# Side-chain replacements in a minibinder for a bacterial protein

The target is a bacterial carboxymuconolactone decarboxylase-like domain-containing protein.

Target sequence: MTESKKSGVDVRRQVMGDAFVDRALGNATEFTQPLQDFVNEHAWGGVWNREGLPLKTRSLITLAALTALKCPQELKGHVRGALNNGCTVDEIREALLHCAVYAGVPAAIDAFRAAQEVIDSYEKS

Starting binder: PIVPLNVDLDALDLDELEREERAIMREFERLLRPAFRVVDYYDARVQAGEDSDETNNKLNEAMFHYNDIARERREYREEFEEAMERARERAQ

Backbone model:
Amino acid sequence: MTESKKSGVDVRRQVMGDAFVDRALGNATEFTQPLQDFVNEHAWGGVWNREGLPLKTRSLITLAALTALKCPQELKGHVRGALNNGCTVDEIREALLHCAVYAGVPAAIDAFRAAQEVIDSYEKS
Amino acid sequence: PIVPLNVDLDALDLDELEREERAIMREFERLLRPAFRVVDYYDARVQAGEDSDETNNKLNEAMFHYNDIARERREYREEFEEAMERARERAQ
């Protein structure tokens, strides 16, 4: 079966939202452009674009990875992405709680704090 | 909807559909530009180290708002593309 694929940038917009992508593309410099090209092609076009997992499932896996890596600023962006892309607050909570067992409580606490900030703004809107 | 559509798309020919699509996309551009300026403003403050709860909340809200407008624009693009295909079929 031949599948029609969205471009990596299109998948990125679907998941992370147009504001995130427009900022990322607009802020790129000559120095950072190859990283943006790599991310758009290989992460979004190559992995996120695969049909083997739903996009919302991929968002939850990404939250777990970022929790384990202790990247709370990147985590905030992906919490917005998870919400934009159909994850519920309950699903996000469960994914982060799971990380307390396997990535450690301090990392999970930091992840919960970062996620809470985004969720508070989401629920106000 | 953020931008209401007040016309029956199936009553329009291809030329009329193209004109109507251009008009509604101009309206979305008119809304998206100031919405993005708000995103840009708060993102710059966060980047400059103004990492308060209030500043971050406003950035998040601005990003969600911009995304809502952009999503509706994308939905209209799809609706017009479908209407244009139906109009092409009527013309054959």
């Amino acid at each position: 079966m031949t599948e029609s694929k969205k471009s990596g940038v299109d998948v990125r917009r679907q998941v992370m939202g147009d504001a995130f992508v427009d900022r990322a593309l607009g802020n790129a410099t000559e120095f950072t452009q190859p990283l943006q090209d790599f991310v758009n092609e290989h992460a979004w076009g190559g992995v996120w674009n695969r049909e083997g997992l739903p996009l919302k499932t991929r968002s939850l896996i990404t939250l777990a990875a970022l929790t384990a890596l202790k990247c709370p600023q990147e985590l905030k962006g992906h919490v917005r992405g998870a919400l934009n892309n159909g994850c519920t607050v309950d699903e996000i909570r469960e994914a982060l709680l799971h990380c307390a067992v396997y990535a450690g409580v301090p990392a999970a606490i930091d992840a919960f704090r970062a996620a809470q900030e985004v969720i508070d703004s989401y629920e106000k809107s | 909807p953020i931008v209401p559509l007040n016309v029956d798309l199936d009553a329009l020919d291809l030329d009329e559909l193209e004109r109507e699509e251009r008009a509604i996309m101009r309206e979305f551009e008119r809304l998206l530009r100031p919405a993005f300026r708000v995103v840009d403003y708060y993102d710059a403050r966060v980047q400059a180290g103004e990492d308060s709860d209030e500043t971050n909340n406003k950035l998040n809200e601005a990003m969600f708002h911009y995304n809502d407008i952009a999503r509706e624009r994308r939905e209209y693009r799809e609706e017009f593309e479908e209407a244009m295909e139906r109009a092409r079929e009527r013309a054959q």

All structures and binding effects here are model predictions, and experiments might show something different.

## 1. Met63→Gln and Tyr66→Glu

In the binder's second helix, Met63 packs against the target's Ala19, Phe20 and Arg80, while Tyr66 lies against its Asp18 and Ala19 and hydrogen-bonds to Asp22. Grafting both replacements onto the starting design is predicted to loosen its grip greatly.

No reliable binding mode emerges. Lost hydrophobic packing and a new negative charge near the target's aspartates are both plausible causes.

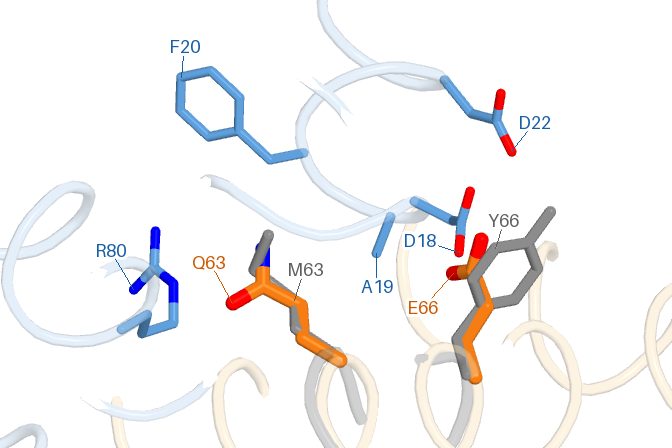
Met63→Gln and Tyr66→Glu overlaid on the earlier pose, with old side chains gray, new ones orange, and target Asp18, Ala19, Phe20, Asp22 and Arg80 blue. Only one of the repeated predictions is pictured each time, with dashes for its possible hydrogen bonds; the text counts only contacts that most of the models share.

## 2. Asn60→His and Glu61→Ile

Binder Asn60 hydrogen-bonds to the target's Arg80 and packs against Val118 and Ser121; Glu61 only grazes Ser121 and Lys124. For predicted binding, the pair is beneficial, and it is carried forward.

His60 keeps the asparagine's contacts, reaches target Lys76 and hydrogen-bonds to Glu117, which binder Asn56 stops doing. Ile61 rests on target Ser121. Histidine's ring can both donate and accept hydrogen bonds, which may suit this mixed-charge site, though either replacement could contribute.

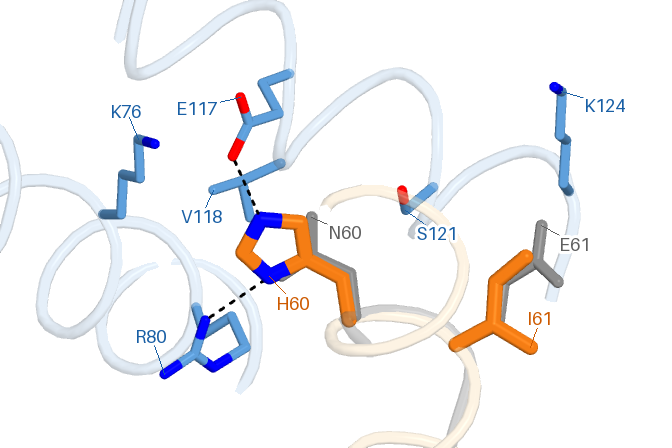
Asn60→His and Glu61→Ile with target Lys76, Arg80, Glu117, Val118, Ser121 and Lys124.

## 3. Asp40→Glu

Asp40, in the binder's first helix, initially formed a salt bridge with target Arg23 but has no lasting contact in the best design so far. The computed outcome is a gain in binding, so Glu40 stays.

Glu40 makes no lasting contact either. Binder Tyr66 adds packing against target Asp22, but the contacts offer no direct explanation.

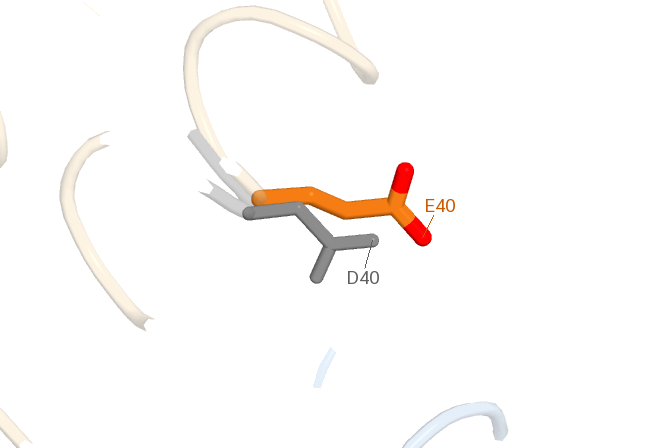
Asp40→Glu, with no target residue close enough to draw.

## 4. Asn56→Arg, Asn67→Ser and Asp68→Arg

Binder Asn56 packs against target Glu117, and Asp68 has no stable partner. Asn67 sits against the target's Gly17 and hydrogen-bonds to the backbone of Asp18 and Ala19. Adding these replacements is predicted to weaken the grip sharply.

The model cannot place this variant confidently. Serine may be too short to reach that backbone, although the arginines could also matter.

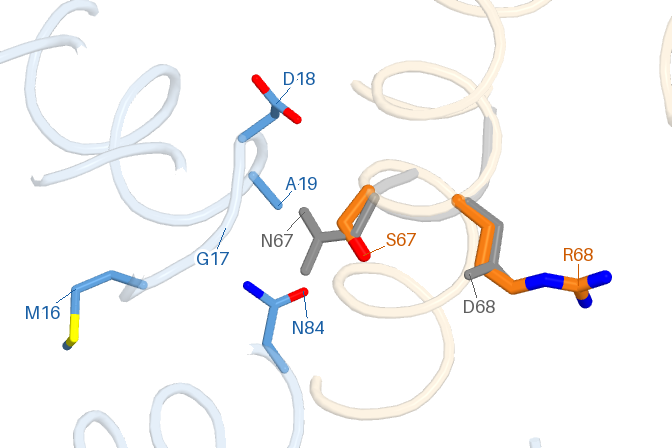
Asn67→Ser and Asp68→Arg overlaid on the earlier pose, near target Gly17, Asp18 and Ala19.

## 5. Ile24→Leu

Ile24, in the binder's first helix, makes no regular contact with the target. For predicted binding, the replacement is essentially neutral, and Ile24 stays.

Leucine finds no partner either, as might be expected of a conservative swap outside the interface.

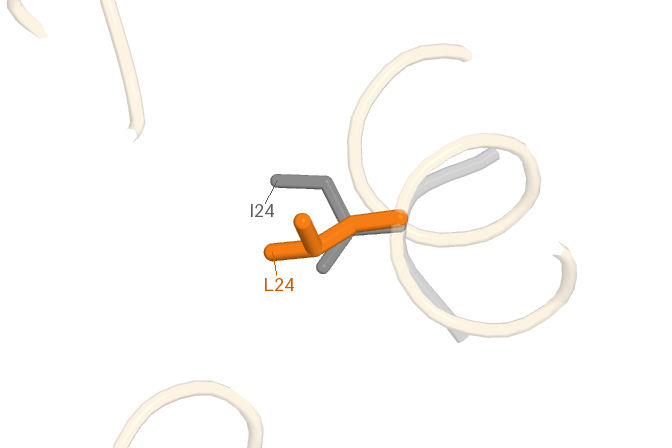
Ile24→Leu, with no target residue within drawing range.

## 6. Asp43→Trp, Leu59→His and Glu81→Pro

Binder Asp43 packs against target Arg23 and forms a salt bridge with it. Leu59 only brushes that arginine, and Glu81 has no stable contact. The modelled outcome is a gain in binding, and this variant becomes the best design so far.

Trp43 packs against target Arg23, His59 hydrogen-bonds to it, and Pro81 stays off the interface. Binder Asn56 also regains its bond to target Glu117. An aromatic face and a polar partner may serve the arginine better than the salt bridge did, but no single replacement can take the credit.

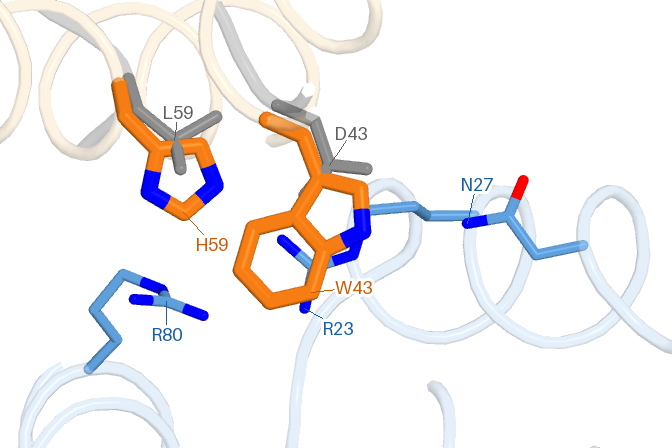
Asp43→Trp and Leu59→His with target Arg23, Asn27 and Arg80.

## 7. His60→Tyr

Binder His60 hydrogen-bonds to the target's Arg80 and Glu117 and packs against Lys76, Val118 and Ser121. Grafting tyrosine onto the best design so far greatly loosens its predicted grip.

Tyr60 packs against target Arg80, Val118 and Ser121 without hydrogen-bonding, and binder Ile61 and Phe64 lose touch with that serine. The larger ring probably cannot reproduce histidine's polar geometry.

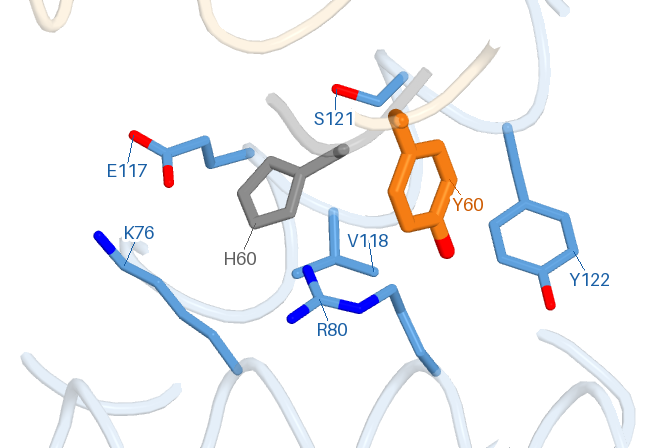
His60→Tyr with target Lys76, Arg80, Glu117, Val118 and Ser121.

## 8. His59→Leu and His60→Tyr

Binder His59 hydrogen-bonds to target Arg23, while His60 links Arg80 and Glu117. For predicted binding, this pair is strongly detrimental.

Leu59 has no lasting contact, and Tyr60 shifts toward the target's Ser121, Tyr122 and Ser125, hydrogen-bonding to the last. Since tyrosine alone already costs heavily, leucine's share is unclear.

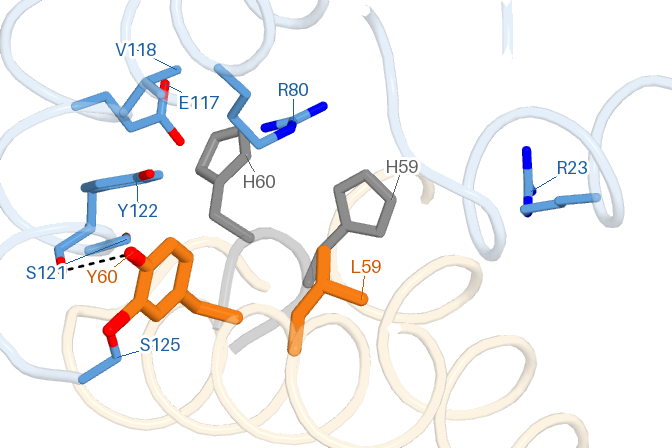
His59→Leu and His60→Tyr with target Arg23, Arg80, Glu117, Ser121, Tyr122 and Ser125.

## 9. Phe36→Tyr and Ala70→Pro

Phe36, in the binder's first helix, packs against target Asp22 and Arg23; Ala70, in the second, touches target Asp18. The computed outcome is a large loss of binding.

No dependable pose remains. Proline may distort the helix beside the interface, though the added hydroxyl at position 36 could also interfere.

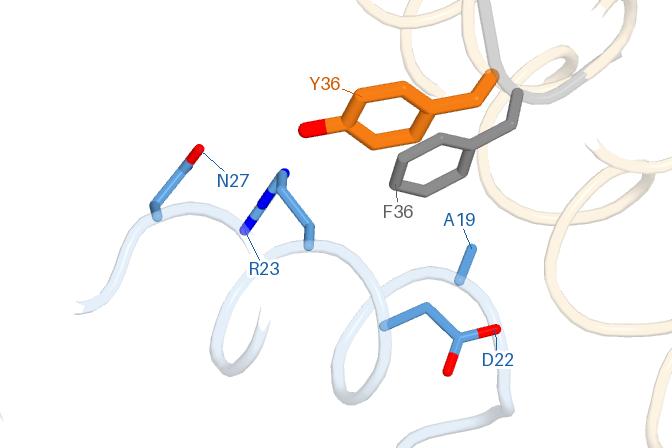
Phe36→Tyr overlaid on the earlier pose, near target Ala19, Asp22 and Arg23.

## 10. His60→Tyr and Asn67→Asp

Binder His60 links target Arg80 and Glu117, and Asn67 holds the backbone of target Asp18 and Ala19. Making both replacements is expected to loosen the grip severely.

Tyr60 again lacks histidine's hydrogen bonds, which could account for the loss. Asp67, shaped like asparagine, keeps the backbone bonds and forms a salt bridge with target Arg80, but brings a like charge close to Asp18.

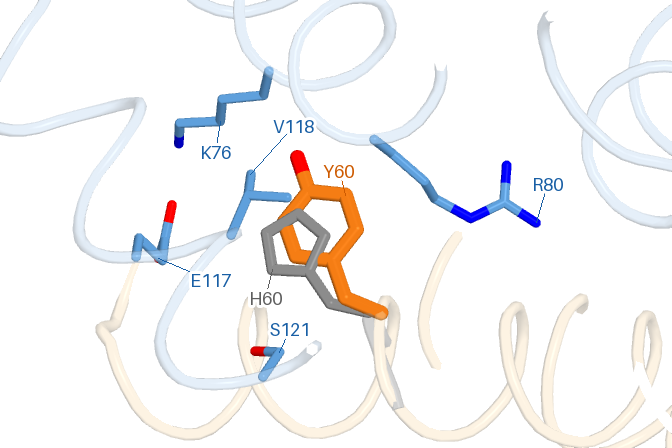
His60→Tyr with target Lys76, Arg80, Glu117, Val118 and Ser121.

## 11. Phe36→His and Ala70→Tyr

Binder Phe36 covers target Asp22 and Arg23, while Ala70 rests against Asp18. For modelled binding, these replacements are highly detrimental.

The binder has no convincing placement. Histidine offers less hydrophobic surface, and tyrosine may crowd a space that fits alanine; either could be responsible.

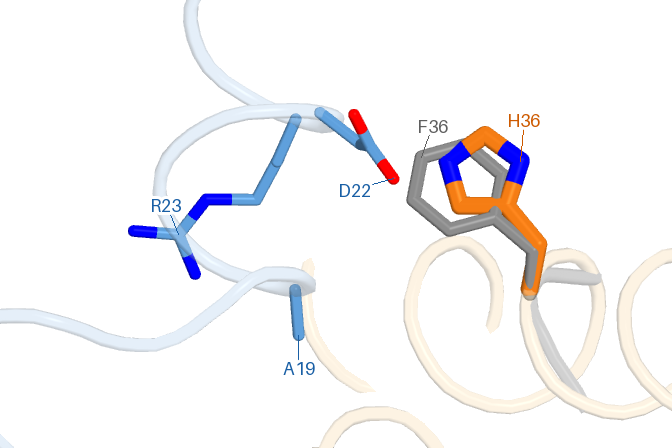
Phe36→His overlaid on the earlier pose, near target Ala19, Asp22 and Arg23.

## 12. Phe64→Tyr

Binder Phe64 packs against the target's Arg80, Ser121, Tyr122 and Ser125. The predicted outcome of adding a hydroxyl is a loss of binding.

Tyr64 hydrogen-bonds to target Asn84 but retains only the packing on Tyr122, and binder His60 loses its hydrogen bonds. Accommodating the hydroxyl seems to shift the ring and disturb its neighbor.

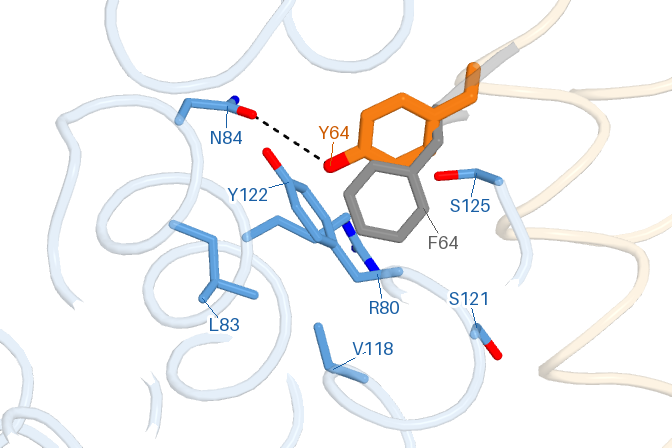
Phe64→Tyr with target Arg80, Asn84, Ser121, Tyr122 and Ser125.

## 13. Asn67→Ala

Binder Asn67 touches target Gly17 and hydrogen-bonds to the backbone just beyond it. Grafting in alanine is predicted to loosen the grip drastically.

The model finds no trustworthy arrangement. A methyl group cannot hydrogen-bond, so this lone replacement suggests that the backbone bonds anchor the binder.

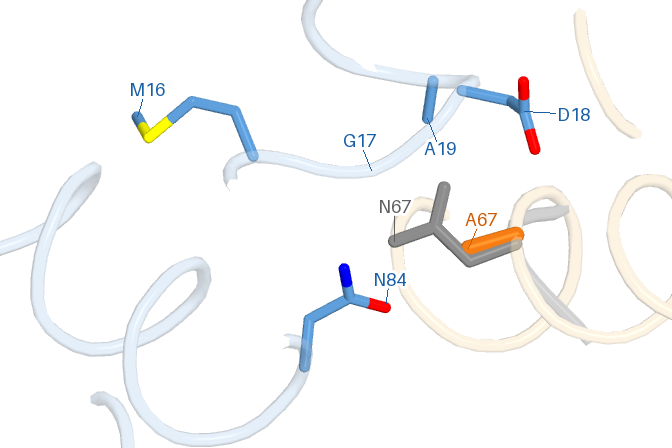
Asn67→Ala overlaid on the earlier pose, near target Gly17, Asp18 and Ala19.

## 14. Asn67→Leu

Leucine is close in size to binder Asn67, whose amide meets the backbone of target Asp18 and Ala19. For predicted binding, the replacement is severely detrimental.

Again no pose is credible. Bulk apparently cannot substitute for a well-placed polar group.

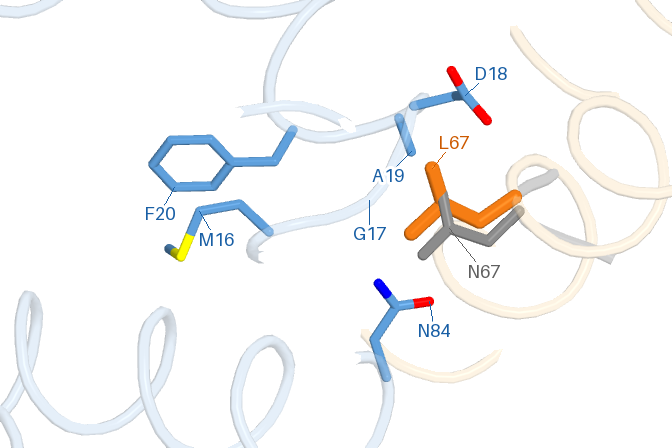
Asn67→Leu overlaid on the earlier pose, near target Gly17, Asp18, Ala19 and Phe20.

## 15. Met63→Val, Arg71→Gln and Arg74→His

Binder Met63 nestles among target Ala19, Phe20, Arg23 and Arg80. Arg71 skims the target's Asp18 and Asn84, and Arg74 forms a salt bridge with that aspartate. The modelled outcome is a steep loss of binding.

The complex cannot be reliably positioned. Valine lacks methionine's reach, and removing the arginines strips positive charge from around target Asp18; both may contribute.

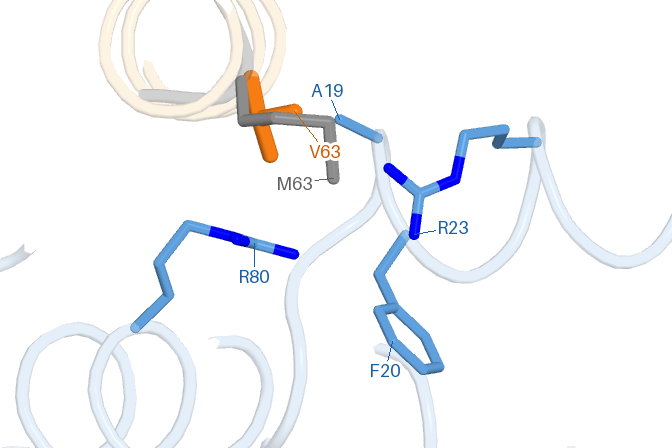
Met63→Val overlaid on the earlier pose, near target Ala19, Phe20, Arg23 and Arg80.

## 16. Asn57→Ile and Phe64→Asn

Binder Asn57 hydrogen-bonds to target Ser121, while Phe64 packs on Arg80, Ser121, Tyr122 and Ser125. Together, the replacements greatly loosen the predicted grip.

Ile57 merely packs on target Ser121. Asn64 hydrogen-bonds to target Arg80 and Ser125 but leaves Tyr122, and binder His60 loses target Lys76 and Glu117. As with Tyr64, new hydrogen bonds seem poor compensation for lost packing, though Ile57 may share the blame.

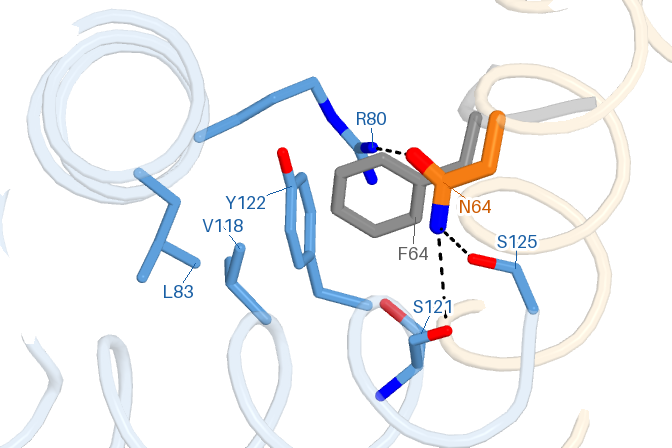
Phe64→Asn with target Arg80, Ser121, Tyr122 and Ser125.

## 17. Trp43→Tyr, Phe64→Met and Asn67→Lys

Binder Trp43 lies against target Arg23, Phe64 packs around target Tyr122, and Asn67 holds the target's backbone. For computed binding, this combination is very detrimental.

No well-defined complex results. Losing Asn67 could suffice, judging by the alanine and leucine variants, so the other replacements cannot be assessed.

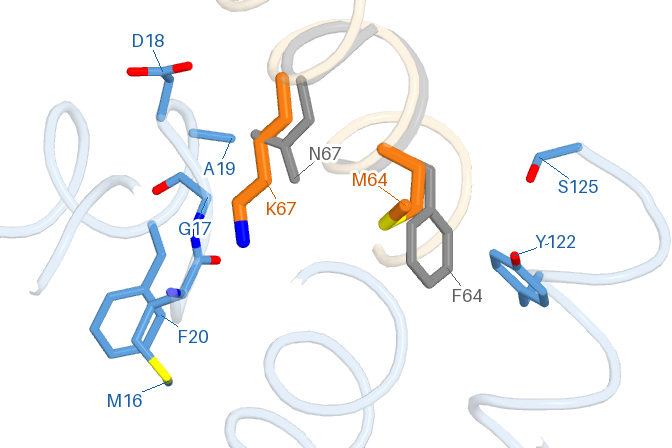
Phe64→Met and Asn67→Lys overlaid on the earlier pose, near target Asp18, Ala19, Tyr122 and Ser125.

## 18. Phe36→Tyr, Asn57→Asp and Phe64→Glu

Binder Phe36 packs on target Asp22 and Arg23, Asn57 hydrogen-bonds to target Ser121, and Phe64 packs beside that serine. The predicted outcome is a major loss of binding.

The binder's position becomes uncertain. Exchanging Phe64's ring for a charge is a plausible cause, although Tyr36 also appears in another variant without a reliable pose.

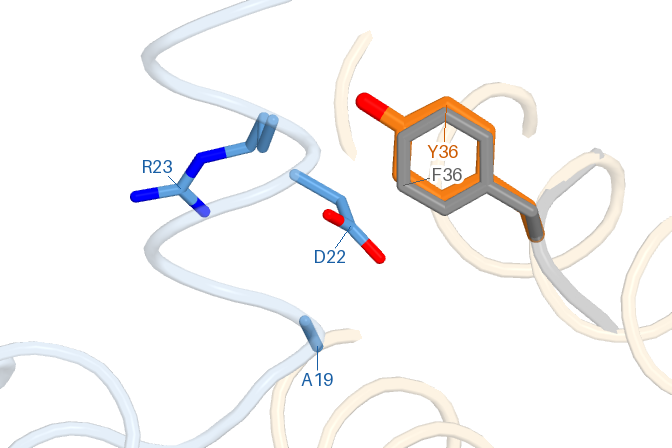
Phe36→Tyr overlaid on the earlier pose, near target Ala19, Asp22 and Arg23.

## What this target wants

The best design overall is variant 6, which carries Asp40→Glu, Asp43→Trp, Leu59→His, Asn60→His, Glu61→Ile and Glu81→Pro. It is predicted to bind far better than the starting design, with a confidently modelled interface.

Final binder: PIVPLNVDLDALDLDELEREERAIMREFERLLRPAFRVVEYYWARVQAGEDSDETNNKHHIAMFHYNDIARERREYREEFPEAMERARERAQ

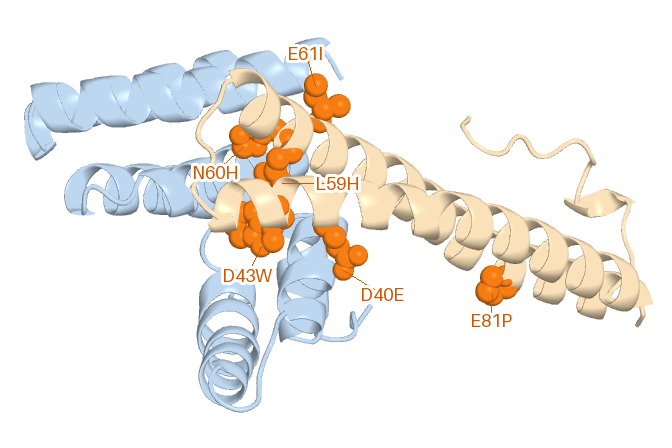
The final complex, with the target pale blue, the binder pale orange and side chains that differ from the start as orange spheres.

The predictions favor an interface carried mainly by the binder's second helix, with the clearest evidence at three positions. Position 67 wants asparagine against the backbone of target Asp18 and Ala19; among its replacements, only the similarly shaped aspartate preserves a pose. Position 60 suits a compact histidine linking target Arg80 and Glu117. Position 64 prefers plain phenylalanine packed against target Arg80, Ser121 and Tyr122.

Support for the rest is less direct. The favored design surrounds target Arg23 with binder Phe36, Trp43 and His59, and reaches target Phe20 with the long, hydrophobic Met63. Binder Tyr66, the small Ala70 and the positive Arg74 meet the acidic patch around target Asp18, while Asn56 and Asn57 hydrogen-bond to target Glu117 and Ser121, respectively.

The predictions argue against nonpolar residues at binder position 67, tyrosine at 60 and added polarity at 64, where a new hydrogen bond does not appear to repay the packing it displaces.